The target was pyridoxamine 5'-phosphate oxidase from Actinomycetes.

Target sequence: MSIPVAVDELAEALAPFADAFLMTTDPSTVPARVKVVSVRPVLDDGVLVVTAPGRGSLANAGANPVVTVLWPPVEEGGMSLIVDGDAEVRNGGLRVRPTGGVLHRPAGEGHGA

Starting binder: MKRTQTYRVALTSKRSGKDYVLILEATDDDGRITISISAEPGPGPAEYPEKSFIATSLIDIIADYLLVLLEAQ

Co-folded model of the target and the binder:
Amino acid sequence: MSIPVAVDELAEALAPFADAFLMTTDPSTVPARVKVVSVRPVLDDGVLVVTAPGRGSLANAGANPVVTVLWPPVEEGGMSLIVDGDAEVRNGGLRVRPTGGVLHRPAGEGHGA
Amino acid sequence: MKRTQTYRVALTSKRSGKDYVLILEATDDDGRITISISAEPGPGPAEYPEKSFIATSLIDIIADYLLVLLEAQ
């Protein structure tokens, strides 16, 4: 189940969330490798600020600025918030300009009940 | 302190119907979690560490989303 979240709705959608995972892509292989790192992004004037995501994520984002941030459900059975964006490396961190978002719940878990 | 665990997550894509085993190699470096991921095509057994340092429900959520990303390439 996926519910679109417009970029201008992100501040409200983000309110219950805190801990997230930043997903960046290393295109040096086929299929591309994905690196996931735990982060706590802050929305600052429409931009997601990610402090110190680590050298691997910074290298990936520098090579491929398209990144994804996933906030897992706050409560069991809840929805994940998933935001795609364009990243810029700055001062050992990333500034991610959101390009779109969704609230998502995988259908497989709990289906059949 | 640095710990590494490997997860094998058996998934069937809802988009394509294809079976995969996603291999997630997770590192906890003093509370910083990093996960590197690859995929094997075809069905296979799921294997989770006995004393997982990441909630397995979270592993399943991450793996499910990453399968979507991998198929979209």
């Amino acid at each position: 189940m996926s519910i679109p979240v417009a970029v201008d709705e992100l501040a409200e959608a983000l309110a219950p969330f805190a801990d997230a995972f930043l997903m960046t892509t290393d295109p040096s292989t086929v299929p591309a490798r994905v690196k996931v790192v735990s982060v706590r992004p802050v929305l600052d004037d429409g931009v997601l600020v990610v402090t110190a995501p680590g050298r691997g994520s910074l290298a990936n984002a520098g090579a491929n600025p398209v990144v994804t941030v996933l906030w897992p459900p706050v409560e069991e059975g809840g929805m994940s918030l998933i935001v795609d964006g364009d990243a810029e490396v700055r001062n050992g961190g990333l500034r991610v300009r959101p390009t779109g978002g969704v609230l998502h719940r995988p259908a497989g878990e709990g289906h059949g009940a | 302190m640095k710990r590494t665990q490997t997860y094998r997550v058996a998934l069937t894509s809802k988009r394509s119907g294809k079976d995969y085993v996603l291999i997630l190699e997770a590192t906890d470096d003093d509370g910083r979690i990093t996960i590197s991921i690859s995929a094997e095509p075809g069905p296979g057994p799921a294997e989770y560490p006995e004393k997982s340092f990441i909630a397995t429900s979270l592993i399943d959520i991450i793996a499910d989303y990453l399968l979507v990303l991998l198929e979209a390439q």

Every structure and every effect on binding described here was computed, and none was measured.

Round 1 combined A55P and Y65R, and the pair was predicted to be tolerated, about level with the starting design. Binder position 55 lay in a loop and made no lasting contact as alanine or proline. On the binder's helix, Tyr65 had rested against the target's Met23, Thr68 and Ile82. Arginine kept the contacts with Met23, Thr68 and Ile82, as its long aliphatic stem allows, and added a salt bridge to target Asp84. The pair brought no net gain despite that bridge, so the starting design remained the reference, the best design so far.

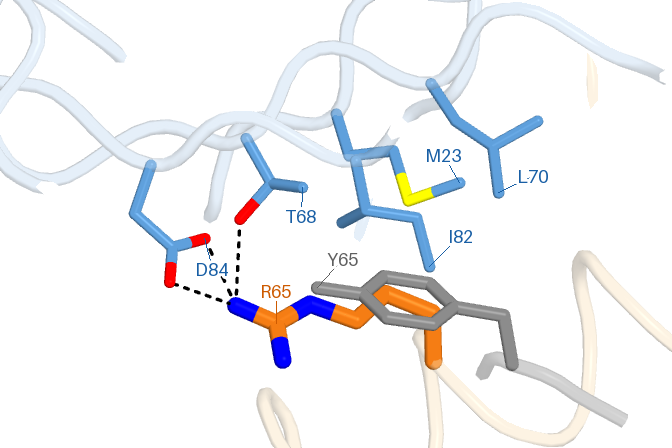
Y65R near target Met23, Thr68, Leu70, Ile82 and Asp84, with the old side chain in gray, the new one in orange and target residues in blue. In every panel, a dashed line is a polar contact in that particular model; a bond that most other predictions lack is treated as absent in the text.

Round 2 combined S36D and Y65R, which together were predicted to strengthen binding greatly. Ser36, on the binder's third strand, had only grazed target Val34 and Lys35, whereas aspartate formed a salt bridge with that lysine, and binder Thr34 lost its contact with it. Arg65 again bridged to target Asp84 while lying against Met23 and Ile82. Given round 1, Asp36 seemed the likelier source of the gain, although it was never tested alone. Both mutations were carried into the new reference.

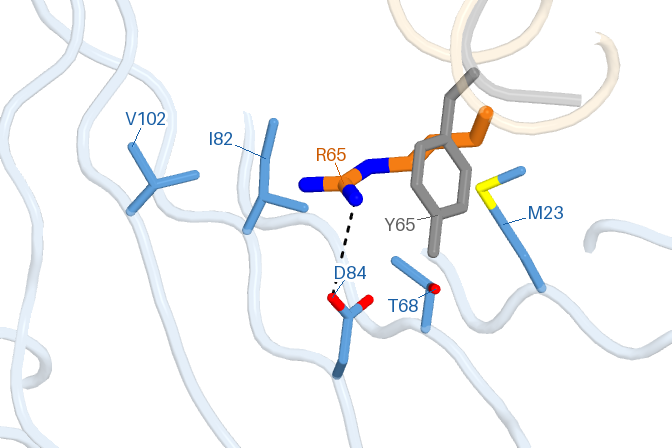
Y65R with target Met23, Thr68, Ile82, Asp84 and Val102, the old binder superimposed on the new pose.

In round 3, T34F came out behind in the prediction. Threonine at this strand position leaned on target Val37, and phenylalanine did the same, so the much larger ring found no additional partner. Binder Arg32 gained a hydrogen bond to the backbone of target Ser38. These contacts did not explain the decline, though a partly exposed aromatic ring may have been a poor fit here. Thr34 stayed.

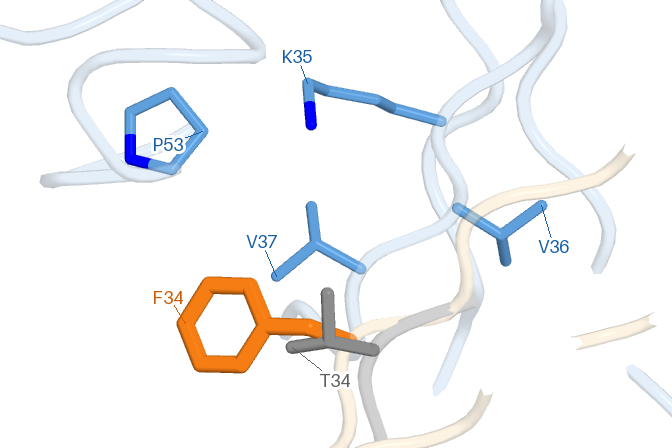
T34F beside target Lys35, Val36, Val37 and Pro53.

I61L, in round 4, was expected to enhance affinity. Both isomers at this helix position touched the target's Leu70, and the only other change was that binder Ile62 lost contact with target Met23, which offered no obvious reason for a gain. Leucine branches farther from the backbone and generally suits a helix better than isoleucine, so it may have made the same contact with less strain. Leu61 joined the reference.

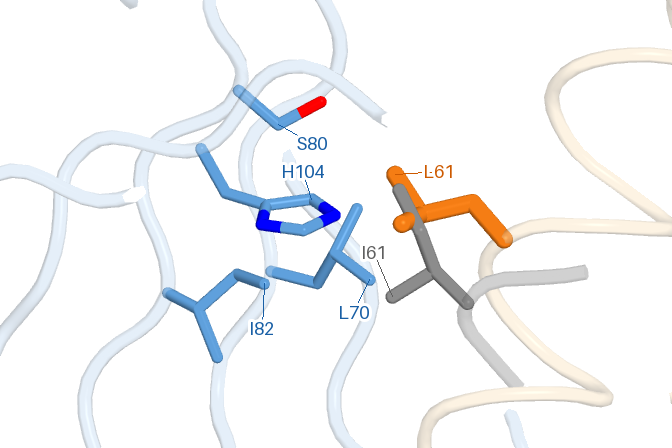
I61L among target Leu70, Ser80, Ile82 and His104.

Round 5 introduced L70I, which was predicted to improve binding. The binder's Leu70, near the end of the helix, had only skimmed target Pro31 and Ala32, while isoleucine settled against target Val34. Nearby, binder Ile37 gained contact with target Val36, binder Ile62 moved from Val36 to target Met23, and binder Leu69 reached target Thr25. The different branching probably let the helix seat better on this largely hydrophobic face. The mutation was kept.

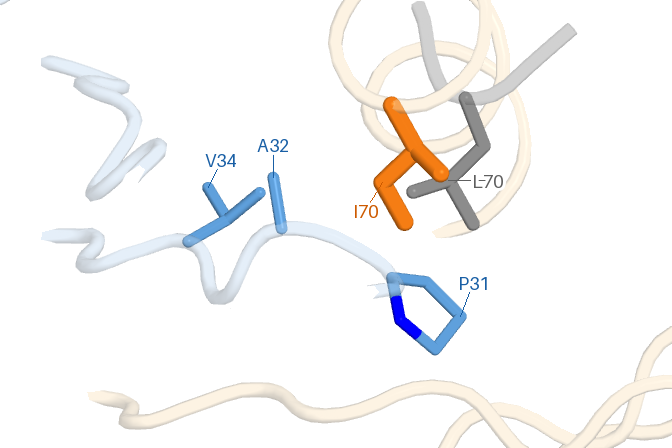
L70I next to target Pro31, Ala32 and Val34.

The mutation in round 6, I35E, was predicted to be severely damaging. Binder Ile35 paired with target Val36 through a hydrogen bond between their backbones, as neighboring strands do in a sheet, and also packed against it. Glutamate retained both interactions, but brought a carboxylate to a valine that could offer its charge nothing. The likely cost was stripping water from that charge without compensation. The reference kept Ile35.

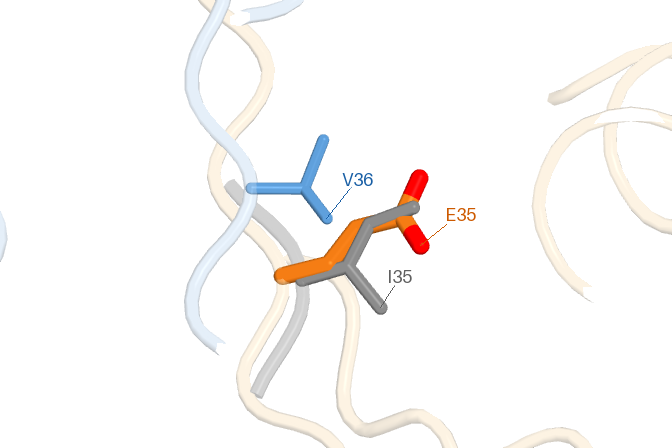
I35E and target Val36.

In round 7, I37M was predicted to be advantageous. Ile37, farther along the same binder strand, shared a backbone hydrogen bond with target Val34 and touched both Val34 and Val36. Methionine preserved the interactions with Val34 and let go of Val36, which binder Leu66 picked up. Binder Ile62 also gained target Phe21 and binder Leu69 gained target Thr68, while the contacts of binder Ile70 with Val34 and binder Gln73 with target Ala32 disappeared. A flexible, unbranched side chain may have let strand and helix fit together better over the target. This variant became the reference.

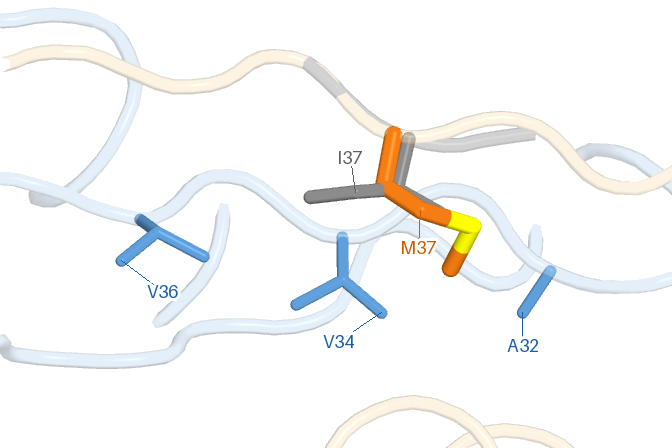
I37M with target Ala32, Val34 and Val36.

Round 8 tested L69T, and it came out far behind in the prediction. Leu69 had extended from the binder's helix to target Met23 and Thr68, but threonine held no stable contact. The binder shifted on the target, and its Leu61 lost target Leu70 while its Ile62 and Arg65 both lost Met23. A residue that was both shorter and more polar apparently unsettled the packing along much of the helix. The mutation was dropped.

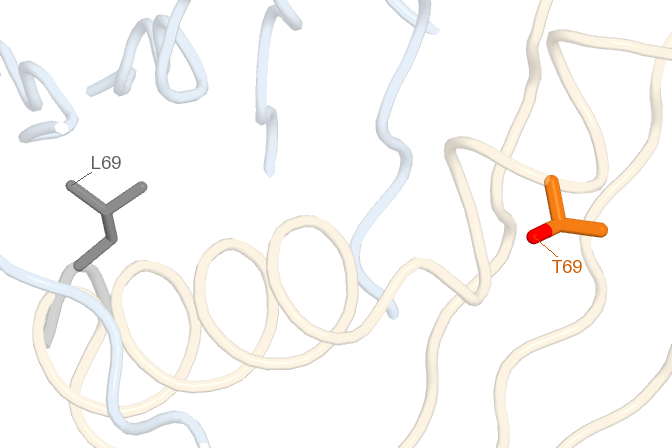
L69T with the old binder superimposed on the new pose and no target residue near enough to draw.

T34Q, in round 9, left predicted binding essentially unchanged. In this reference, binder Thr34 only brushed target Lys35, Val36 and Val37, and glutamine made firmer contact with Val37. Taken with round 3, this suggested that the position accepted a flexible polar residue more readily than a bulky ring, and that touching Val37 was worth little in itself. Threonine was retained.

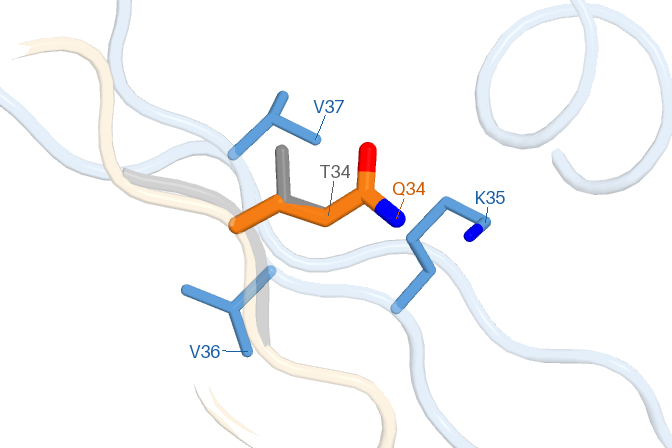
T34Q alongside target Lys35, Val36 and Val37.

Round 10 paired E40D with L66A, a combination expected to reduce affinity sharply. The variant could not be placed reliably on the target, so only the old contacts could be read. Glu40, on the binder's strand, had no persistent partner, whereas Leu66 on the helix lay against target Met23, Val34 and Val36. Trimming that leucine to a methyl group would plausibly hollow out the hydrophobic center of the interface, but the effects of the two mutations were not separated. Neither was kept.

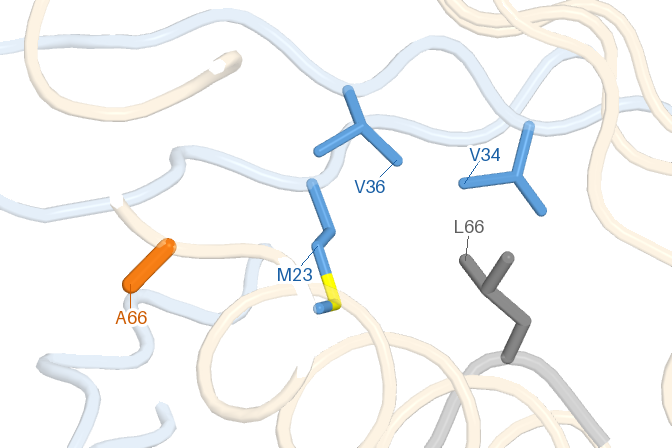
L66A with target Met23, Val34 and Val36, the variant superimposed on the earlier design's pose.

In round 11, G31H was predicted to impair binding badly. Gly31, in the loop leading into the binder's third strand, made glancing contact with target Ser38, and histidine found no regular partner. Binder Arg32 gained contact with target Val37 and hydrogen bonds to the backbone of target Ala52 and Pro53. Farther away, however, binder Ala39 and Pro41 came off target Pro31, and binder Leu69 came off target Thr68. Glycine can adopt backbone angles that other residues resist, and the loop may have needed that freedom to align the strand. Gly31 remained.

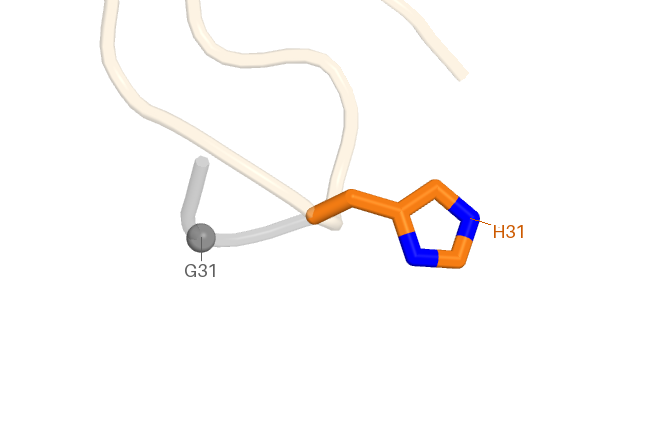
G31H with the old binder overlaid on the new pose and no target residue within drawing range.

Round 12 brought L69V, which was predicted to be tolerated. Where leucine had sat firmly on target Met23 and Thr68, valine only just reached those residues and target Thr25 and Val34. The rest of the helix seemed to compensate, with binder Leu61, Arg65 and Ile70 gaining target Ser80, Thr68 and Pro31, respectively, although binder Pro41 lost Pro31. Valine and threonine are nearly the same shape, so the result in round 8 probably owed more to the hydroxyl group than to lost length. The reference kept leucine.

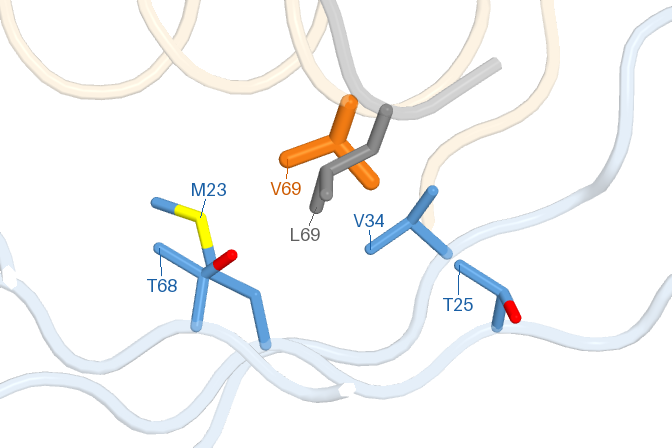
L69V near target Met23, Thr25, Val34 and Thr68.

K51N, the mutation in round 13, made no appreciable difference to the prediction. Neither lysine nor asparagine at this binder loop position engaged the target. Exchanging one polar side chain for another away from the interface presumably left the important contacts alone, even with a positive charge removed. The mutation was not carried forward.

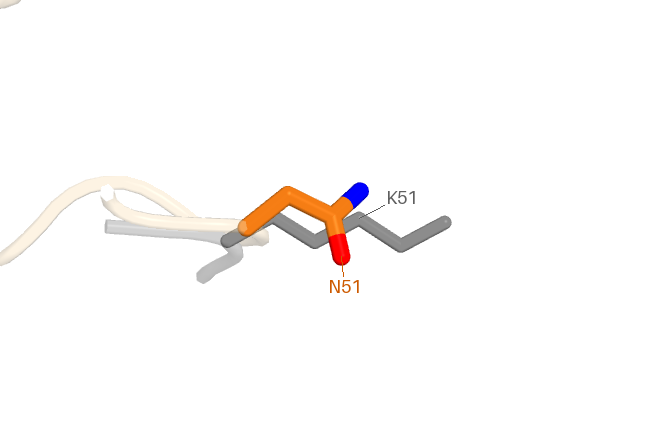
K51N, with no target residue close enough to show.

In round 14, I35V was predicted to weaken binding. Valine kept both the backbone hydrogen bond and the packing with target Val36, but binder Pro41 lost target Pro31 and binder Ile62 lost target Phe21. Being one carbon smaller, it probably filled the space less completely. The penalty was milder than that of glutamate, suggesting that hydrophobic character mattered most here and size came next. Isoleucine stayed.

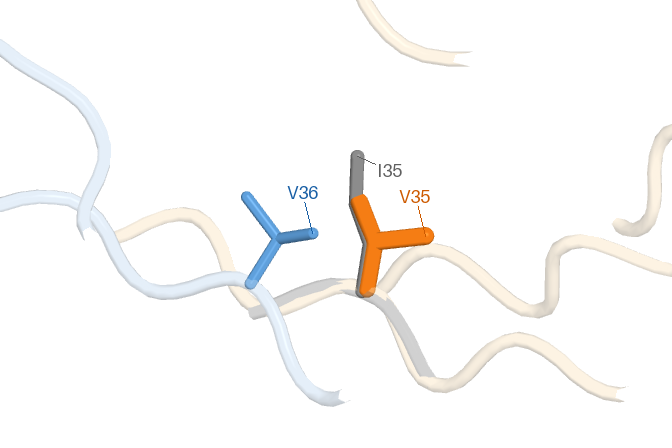
I35V beside target Val36.

Round 15 reversed a charge with R65E, and the variant came out level with the reference in the prediction. Arginine's salt bridge to target Asp84 gave way to a close approach of like charges. Glutamate nevertheless maintained the contacts with target Met23 and Ile82 and added Thr68, while binder Leu61 gained target Pro72 and Ser80, and binder Arg32 hydrogen-bonded to the backbone of target Pro53. Either these gains offset the loss or, as round 1 also suggested, the bridge contributed little. Arg65 was retained.

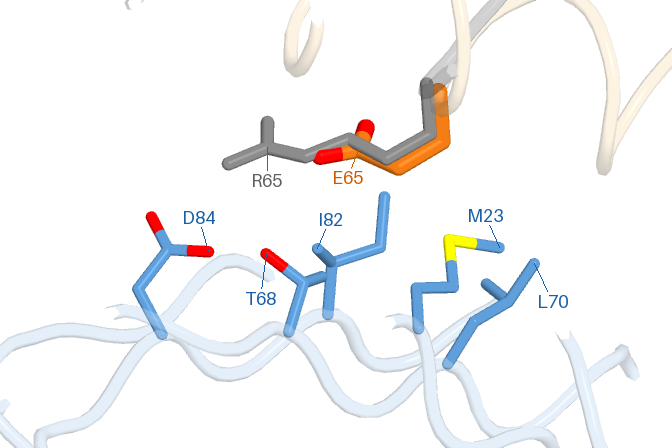
R65E among target Met23, Thr68, Leu70, Ile82 and Asp84.

S38E, in round 16, was expected to leave affinity about where it was. The binder's Ser38 lay on the third strand against target Arg33, and glutamate kept that contact while adding a salt bridge. Binder Leu61 also gained target Pro72 and Ser80, and binder Ile70 gained target Pro31. An ion pair at a protein surface often barely repays the water it displaces, which may be why these additions brought no advantage. The reference was unchanged.

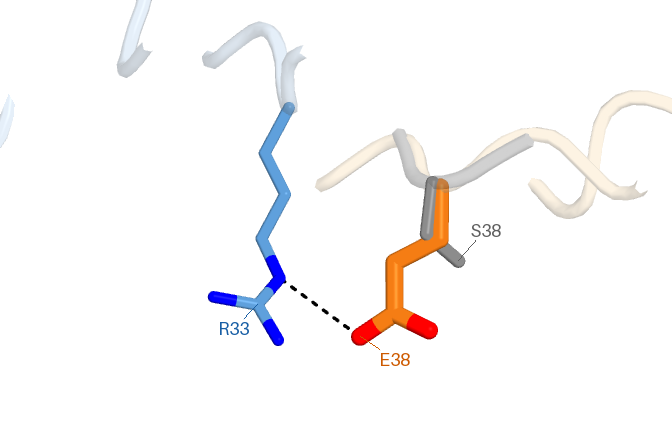
S38E and target Arg33.

In round 17, K14P was predicted to be neutral. This binder loop position had no sustained contact with the target before or after. Proline restricts the backbone, but the loop evidently accommodated it without disturbing the interface. Lys14 stayed in the reference.

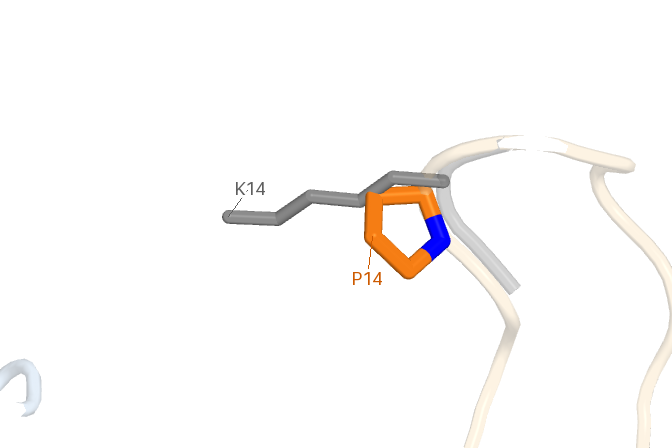
K14P, with no target residue near enough to appear.

Round 18 tested M37L, which was predicted to weaken binding substantially. Leucine preserved the binder strand's backbone hydrogen bond to target Val34 but lost methionine's packing against that residue. Binder Pro41 also left target Pro31, while binder Gln73 regained target Ala32. Methionine, isoleucine and leucine are similar in size and all hydrophobic, so the preference probably came down to shape, with leucine's forked end fitting poorly. Met37 was kept.

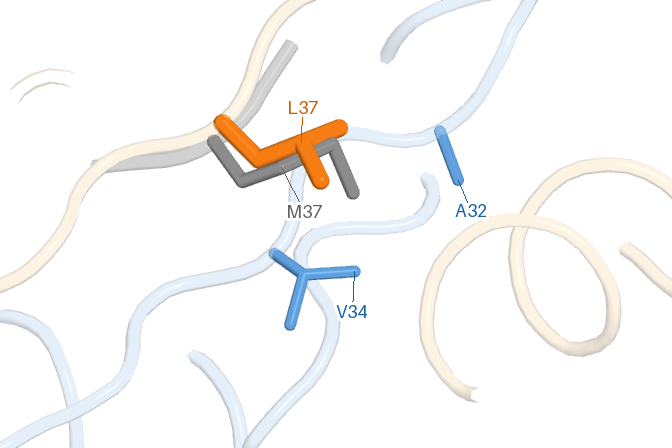
M37L next to target Ala32 and Val34.

The best design overall was the reference established in round 7. It carried S36D, I37M, I61L, Y65R and L70I, had a confidently modelled interface, and was predicted to bind far better than the starting binder.

Final binder: MKRTQTYRVALTSKRSGKDYVLILEATDDDGRITIDMSAEPGPGPAEYPEKSFIATSLIDLIADRLLVLIEAQ

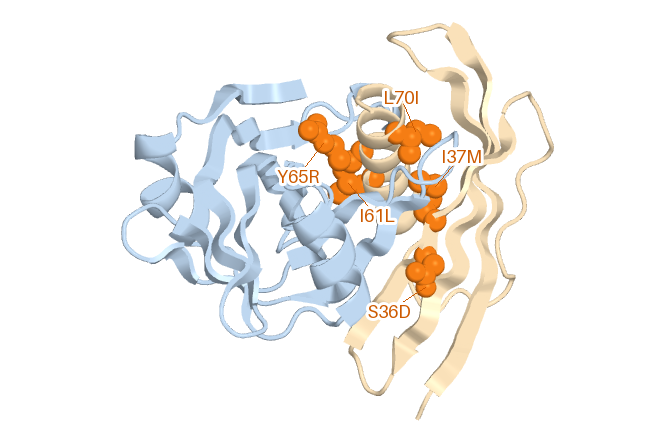
The whole final complex, with the target in pale blue, the binder in pale orange and the side chains that differ from the start as orange spheres.

Taken together, the predictions favored a binder that paired one strand with the target's sheet and laid a helix across the adjoining hydrophobic face. On the strand, binder Ile33, Ile35 and Met37 made backbone hydrogen bonds to target Ser38, Val36 and Val34, respectively. Position 35 did best with a full-sized hydrophobic side chain and position 37 with unbranched methionine. Between them, an aspartate facing target Lys35 was part of the largest predicted gain, whereas salt bridges to target Arg33 and Asp84 showed no clear benefit of their own.

On the helix, the predictions favored aliphatic residues: binder Leu58 against target Phe21 and Pro72, Leu61 against target Leu70, Ile62 against target Phe21 and Met23, Leu66 against target Met23, Val34 and Val36, and Ile70 beside target Ala32. Binder position 69 accepted leucine or valine, and position 65 accepted either charge in side chains that still covered target Met23 and Ile82. The binder changes to avoid, by these predictions, were a negative charge or a smaller residue at 35, leucine at 37, a small polar residue at 69, a bulky ring at 34, histidine in place of Gly31 and, probably, any deep truncation of Leu66.